Researcher: The target is 2-amino-4-deoxychorismate dehydrogenase: MKVVAFNGSPRRDGNTSILIDKVLNELKKEGITTEHIHIAGGKLRGCTACYKCFETLNNKCIIECDIINNCIEKMIEADGIILGSPTYFTDVTAEMKALIDRAGFVAKANDDILKRKVGAAVVSVRRAGGIHVFDTINHFFSINQMIGVGSDYWNLGMGLDIGDVQKDAEGLRTMELLGQNMAWILKKINE

The starting design is an 84-residue minibinder: NEAEIRRLERRRAELEAASARTQAENKRVIKRYREVKRQNPDGSPAALREQARLLAQHRALNARYRALRKELGRVKDRLQKARQ

Predicted structure:
């Protein structure tokens, strides 16, 4: 079984990365193969509303100059998908929104190719707005007929500066339980 | 180890080729679906049955493609581990 995580943070070693790695470590303990993909650092454009993915029906966006089609391929290959983002103005980063919109459109055009995959949101937040980011990510899972996974609280960890989530013991425990719950459902579905 | 890597590389190539053939067939099915729809704007019962048949074939090919991609992902992971 494989889980791929997409990290929308511009900070490779930041709080979002730490939270994602907590979830991935629990999955690794259960023998699940993991991958952590950073989608920031290059130029990603949003969906252009061209609808060409509804004409080509080849599981790809027609925009091929960036990482989005590689991300879509990895989503298709995976059994579980983690979307992780910091909280920017109560929402996901621009890069995460570009992935959501372009991968979502391709998936809908291709007979809901992400259907019944397991999804988990992971959010870093300084103080407020993290629940809105959590909802944005879960909307992607819902419209794709995916199985969204929760924990013992909202899937978020608290931090301002790089590494601050290490001081959020409750947030780190929430990530550990999220990974354990994700492993549990993945095993049940693939029995 | 060297023999296992060669075996996994052959398996990856086979799955990539099968994925490509499945997508090529799916492209032909969708092209025919569009042609039937274009030639029958009023939606005769025979044309609607043919459209439904082609959509069912597309769904089956897409499910096969999904299964091939999942297996390819597992082979890629085994290759990565074997090369460490």
């Amino acid at each position: 079984m494989k889980v791929v995580a997409f990290n929308g943070s511009p900070r490779r070693d930041g709080n979002t990365s730490i939270l994602i790695d907590k979830v991935l470590n629990e999955l690794k303990k259960e023998g699940i193969t993991t991958e952590h993909i950073h989608i920031a650092g290059g130029k990603l454009r949003g969906c252009t509303a061209c609808y060409k993915c509804f004409e080509t029906l080849n599981n790809k966006c027609i925009i091929e100059c960036d990482i989005i089609n590689n991300c879509i391929e990895k989503m298709i290959e995976a059994d579980g998908i983690i979307l992780g983002s910091p909280t920017y103005f109560t929402d996901v980063t621009a890069e995460m929104k570009a992935l959501i919109d372009r991968a979502g459109f391709v998936a809908k055009a291709n007979d809901d190719i992400l259907k019944r995959k397991v999804g988990a949101a992971v959010v870093s937040v300084r103080r407020a707005g993290g629940i809105h980011v959590f909802d944005t990510i879960n909307h992607f899972f819902s419209i794709n007929q995916m199985i969204g996974v929760g924990s013992d609280y909202w899937n978020l960890g608290m931090g301002l500066d790089i590494g601050d989530v290490q001081k959020d013991a409750e947030g780190l425990r929430t990530m550990e339980l999220l990974g354990q719950n994700m492993a549990w459902i993945l095993k049940k579905i693939n029995e | 180890n060297e023999a296992e890597i060669r075996r996994l590389e052959r398996r990856r190539a086979e799955l990539e080729a099968a994925s490509a053939r499945t997508q090529a067939e799916n492209k032909r099915v969708i092209k025919r679906y569009r042609e039937v729809k274009r030639q029958n704007p009023d939606g005769s019962p025979a044309a609607l049955r043919e459209q439904a048949r082609l959509l069912a074939q597309h769904r089956a090919l897409n499910a096969r493609y999904r299964a091939l991609r999942k297996e390819l992902g597992r082979v890629k992971d085994r290759l990565q581990k074997a090369r460490q």

How does it sit on the target?

Modeller: All structures and changes in binding here are predictions, not measurements. On the binder's first helix, I30 rests against target L57, and R34 meets target E55. The second helix supplies most of the interface. Its R59, N62, Y65 and R66 face target loop residues N59, N110, D111 and I113. Farther along, binder R69, K70, R74 and K76 form salt bridges with the target's acidic patch of E73, E77 and D79, while binder D77 meets target K2 and T33.

Researcher: Does H58R, on the second helix, make this a better or a worse binder?

Modeller: A far better one, by prediction. The histidine has no stable contact, whereas arginine lies against target L57 and forms a salt bridge with D111. Its length and positive charge probably suit that pairing. New hydrogen bonds also link binder N26 to the target's L57 backbone, binder N62 to D111, and binder R66 to the K115 backbone. This becomes the parent, the best design so far, on which the next mutation is made.

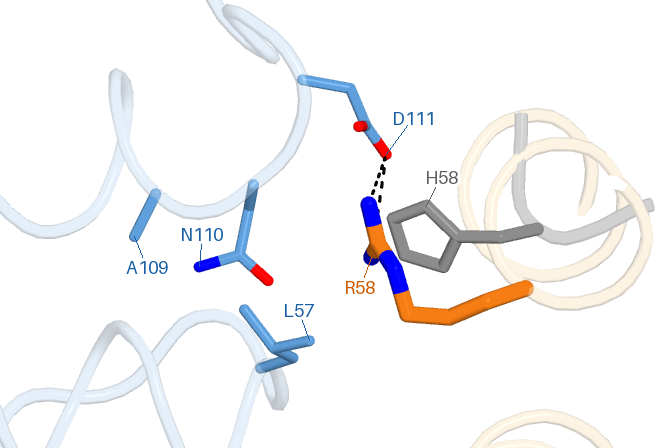
H58R, with the old side chain gray, the new one orange, and target L57, A109, N110 and D111 blue. In every panel, a dashed line is a polar contact in that particular model; the text goes by what most predictions agree on, which may be fewer bonds.

Researcher: Is the A60P variant worse at binding than the parent?

Modeller: Yes, it is predicted to be far worse. Neither residue holds a target contact, and only the proximity of binder R66 to target K117 is lost, so contacts don't explain it. Proline lacks the backbone hydrogen a helix needs and probably distorts the second helix.

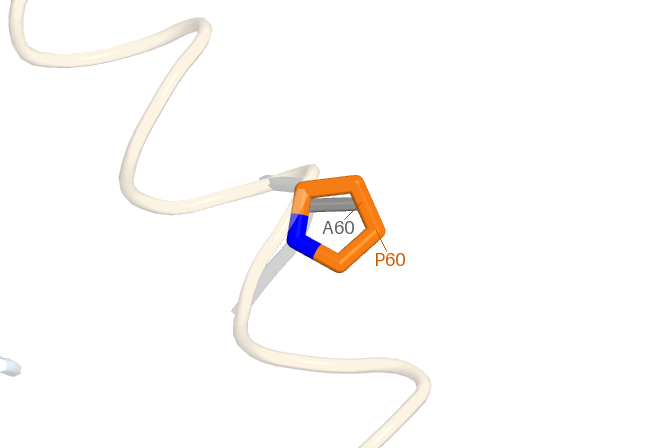
A60P, with no target residue near enough to draw.

Researcher: Is N26R, on the first helix, predicted to strengthen or weaken binding?

Modeller: To weaken it. Asparagine's hydrogen bond to the target's L57 backbone gives way to one from arginine to N110. Binder K27, R34 and Y65 gain contacts, but R34 leaves target E55 and R58 comes off target L57. The longer side chain may shift how the binder sits.

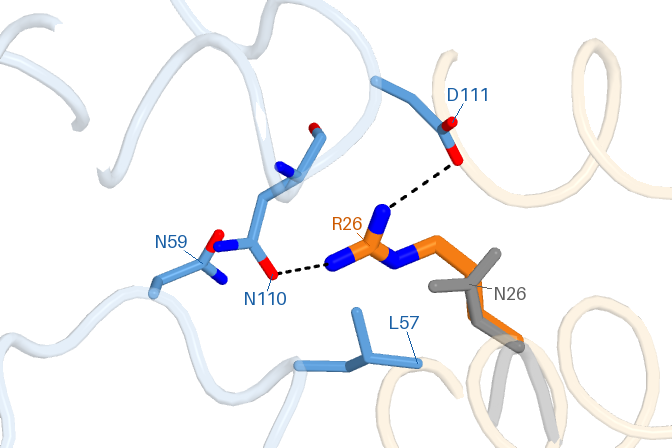
N26R, with the old binder overlaid on the new pose, near target L57, N59, N110 and D111.

Researcher: Is complex formation favoured or disfavoured by R34N?

Modeller: Neither; predicted binding is about the same, and the parent stays. Arginine touches target E55 and hydrogen-bonds to its backbone, while asparagine makes no lasting contact. That first-helix interaction appears dispensable.

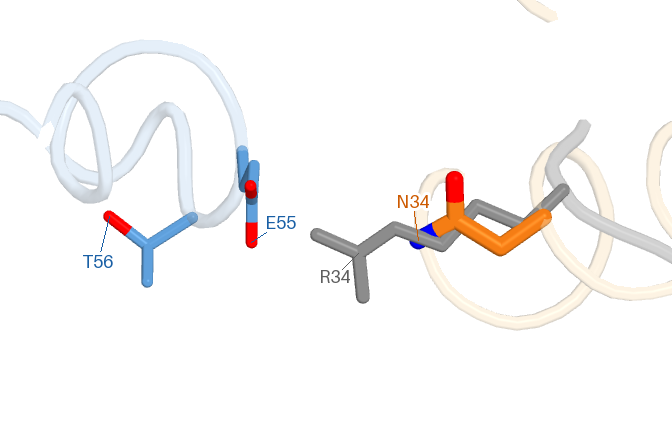
R34N beside target E55 and T56.

Researcher: Would you expect a better or a worse binder from R58M?

Modeller: A far worse one is predicted. Methionine is long and flexible but uncharged, so it cannot replace the salt bridge to target D111. That explanation is an inference, since the variant cannot be placed reliably on the target.

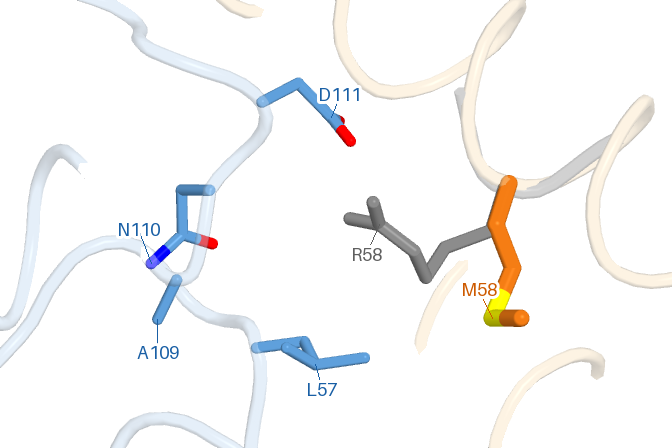
R58M, overlaid on the parent's pose, with target L57, A109, N110 and D111.

Researcher: Does the N62Q variant bind less well than the parent?

Modeller: Yes, its computed binding is worse. Asparagine hydrogen-bonds to target N59, D111 and the N110 backbone. Glutamine keeps the bonds to N59 and N110 and presses against N110 and D111, but loses the D111 bond. Its extra carbon may spoil a close polar fit.

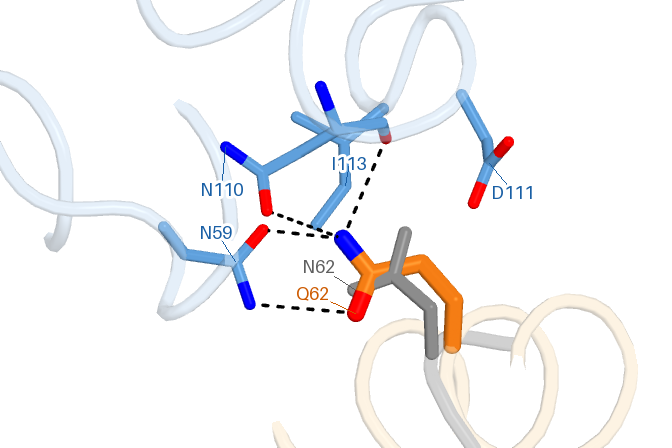
N62Q among target N59, N110, D111 and I113.

Researcher: Should R58E strengthen or weaken binding?

Modeller: It is predicted to weaken it greatly, with no dependable bound arrangement. Where arginine pairs with target D111 and leans on L57, glutamate brings a negative charge that D111 would probably repel.

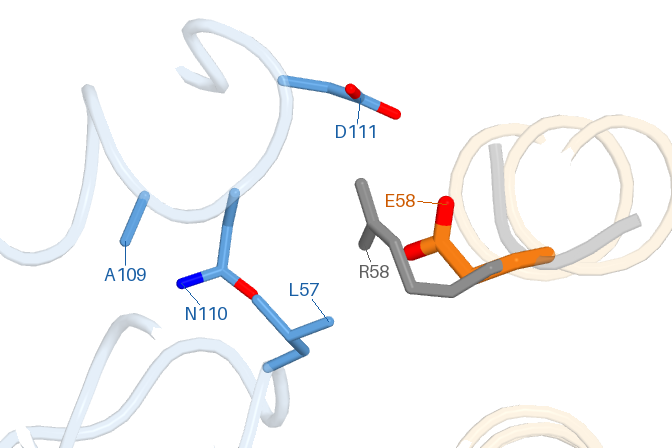
R58E with target L57, A109, N110 and D111.

Researcher: Does N62H favour or disfavour the complex?

Modeller: It strongly disfavours it in the prediction, and the binder's placement is too uncertain to read new contacts. A bulkier, rigid ring may be unable to reproduce asparagine's hydrogen bonds to the target loops.

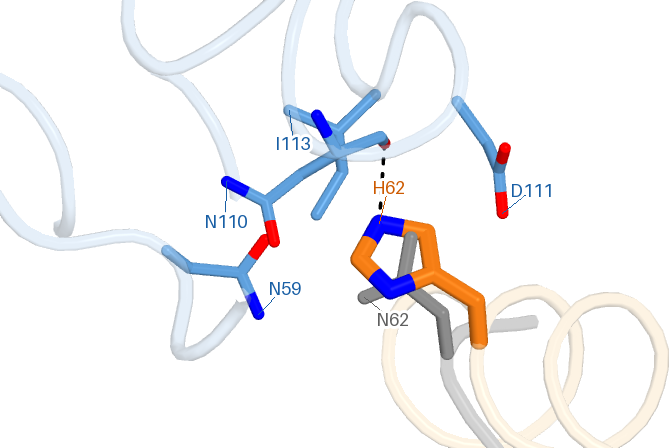
N62H with target N59, N110, D111 and I113.

Researcher: Could you assess whether R66Y gives a better or a worse binder?

Modeller: A far worse one, as modelled. Arginine lies against target I113 and hydrogen-bonds to the backbone of I113 and K115, despite the nearby positive K117. Tyrosine instead touches target I76 and K117 and hydrogen-bonds to the latter. The backbone bonds seem to matter more than relief from charge repulsion.

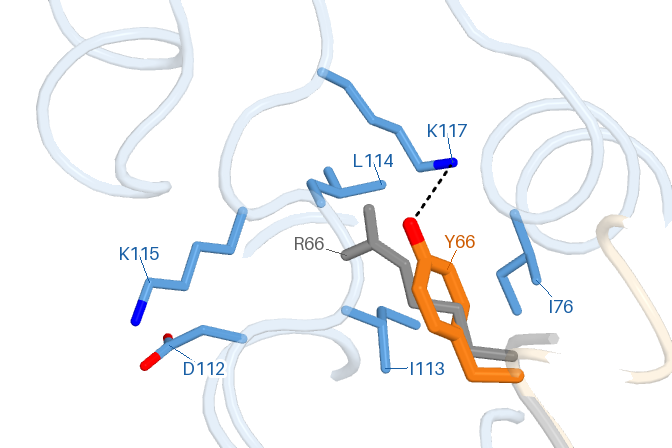
R66Y near target I76, I113, K115 and K117.

Researcher: Is the I30V variant worse at binding than the parent?

Modeller: No, it is predicted to be better. Both side chains rest on target L57, and elsewhere binder R34 stops packing against target E55 while binder D77 loses its salt bridge to K2. These contacts don't explain the gain, though the smaller valine may fit more comfortably. I30V joins H58R in the parent.

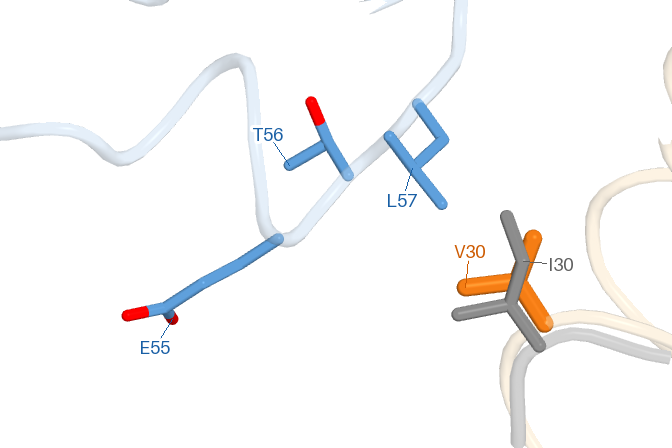
I30V beside target E55, T56 and L57.

Researcher: Is D77N, late in the binder's second helix, predicted to strengthen or weaken binding?

Modeller: Neither; predicted binding stays comparable, so it is not kept. Aspartate touches and hydrogen-bonds to target T33, while asparagine rests against K2 and T33 without that bond. Neither the charge nor the bond appears essential.

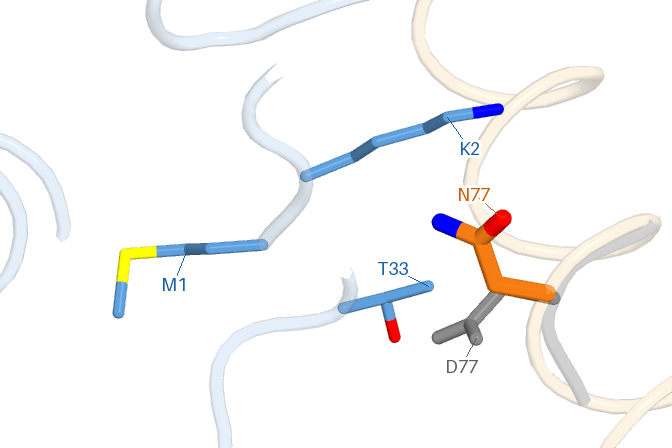
D77N near target M1, K2 and T33.

Researcher: Is complex formation favoured or disfavoured by R58Y?

Modeller: Strongly disfavoured, by prediction. Tyrosine touches target L57 and D111 but forms no salt bridge. The hydrogen bonds that binder N26, N62 and R66 gain with H58R also vanish, and new contacts from binder Q23, K76 and D77 don't compensate. Taken with histidine, methionine and glutamate, this suggests that the position needs a far-reaching positive charge.

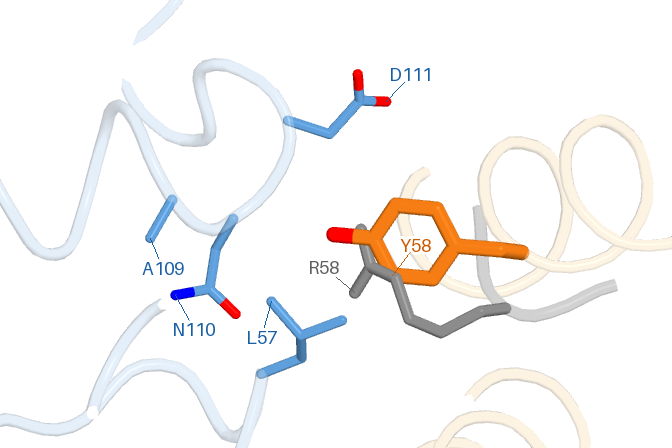
R58Y with target L57, A109, N110 and D111.

Researcher: Does R69I make a better or a worse binder?

Modeller: A worse one is expected. Isoleucine keeps arginine's packing against E73, I76 and E77 on a target helix, but loses the salt bridges to the glutamates. Binder R66 also loses its backbone hydrogen bonds, although it, K70 and D77 gain other contacts. This acidic surface seems to want charge as well as packing.

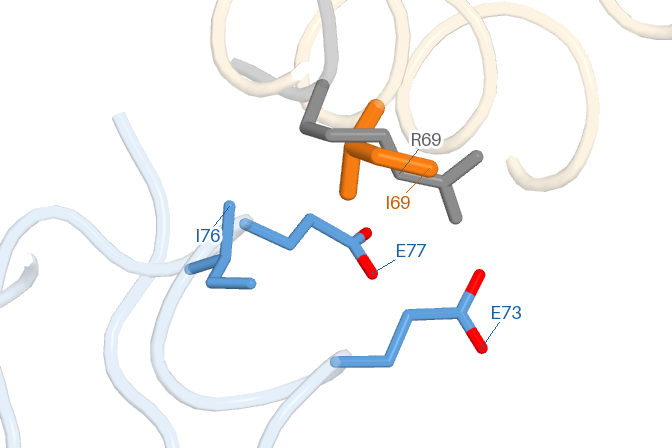
R69I facing target E73, I76 and E77.

Researcher: Is the D77S variant a poorer binder than the parent?

Modeller: No, it is predicted to be better, and D77S is carried forward. Serine still touches target T33, without aspartate's hydrogen bond, so the contacts offer no clear cause. Since neutral asparagine makes little difference, small size may matter more than removing the charge.

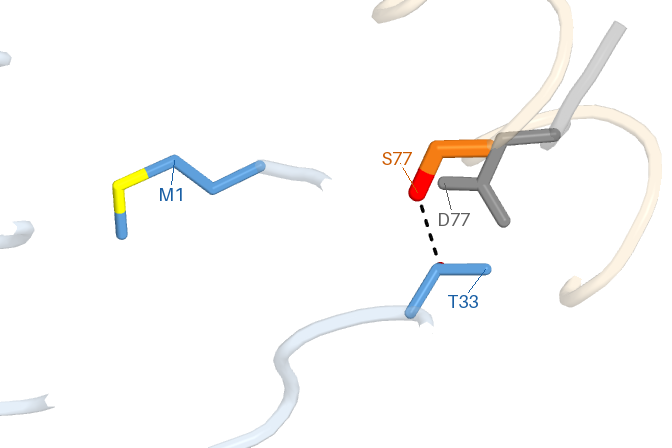
D77S beside target M1 and T33.

Researcher: Is R66I expected to strengthen or weaken binding?

Modeller: It is expected to weaken it. Isoleucine nestles against target I76 and I113, but its side chain cannot hydrogen-bond to the I113 and K115 backbone. Binder K70 and R74 also lose hydrogen bonds to target N190, R74 leaves target M1, and K70 approaches the target's positive K117. As with tyrosine, packing seems a poor substitute for the backbone bonds.

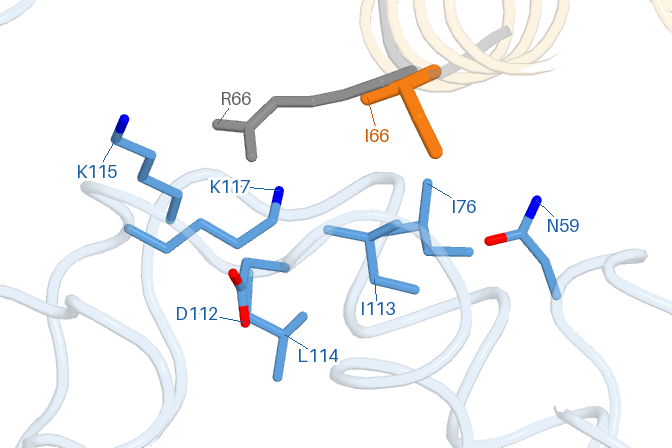
R66I near target I76, I113, K115 and K117.

Researcher: Does N62K favour or disfavour complex formation?

Modeller: It is predicted to disfavour it strongly, and no trustworthy bound structure emerges. Lysine might seem suited to target D111, but it is long and can only donate hydrogen bonds, whereas asparagine's compact amide both donates and accepts. Every larger residue tried here fares worse, which suggests a tight site.

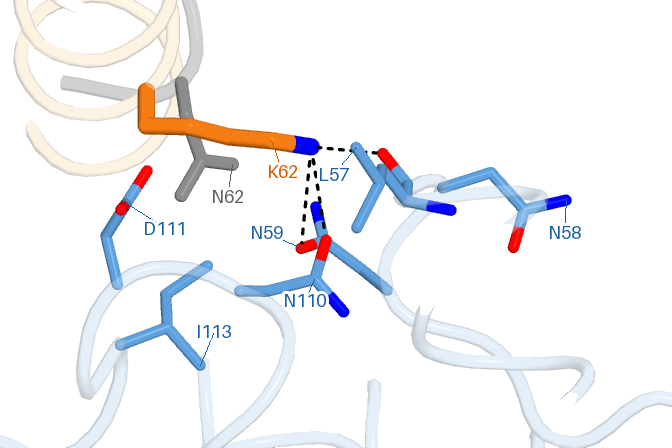
N62K among target L57, N58, N59, N110, D111 and I113.

Researcher: Which design comes out best across the trials?

Modeller: The one carrying H58R, I30V and D77S, which has a confidently modelled interface and is predicted to bind far better than the start: NEAEIRRLERRRAELEAASARTQAENKRVVKRYREVKRQNPDGSPAALREQARLLAQRRALNARYRALRKELGRVKSRLQKARQ

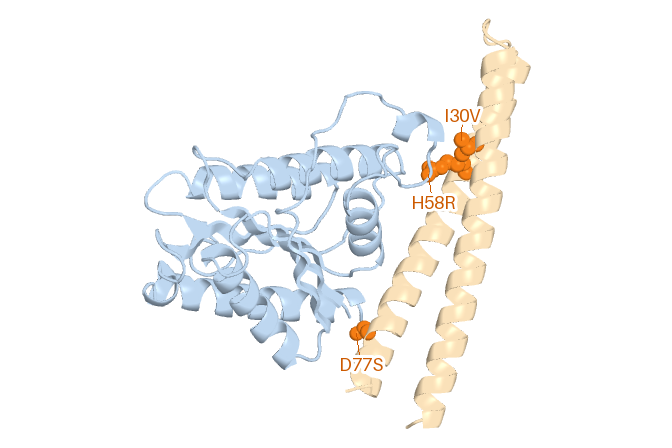
The final complex, with the target pale blue, the binder pale orange, and the side chains from H58R, I30V and D77S as orange spheres.

Researcher: What does this target want from a binder?

Modeller: The predictions favour specific polar contacts along the binder's second helix. Position 58 wants arginine, lying against target L57 and pairing with D111. Position 62 wants a compact asparagine linking target N59, N110 and D111. Arginine is also preferred at 66, for the target's I113 and K115 backbone, and at 69, for target E73 and E77.

Around that core, they favour asparagine at binder position 26 and valine at 30, both against target L57, and a small serine at 77 against target T33. Binder position 34 tolerates losing its contact. They argue against proline within the second helix, arginine at 26, larger residues at 62, negative charge at 58, and trading the arginines at 58, 66 or 69 for uncharged packing.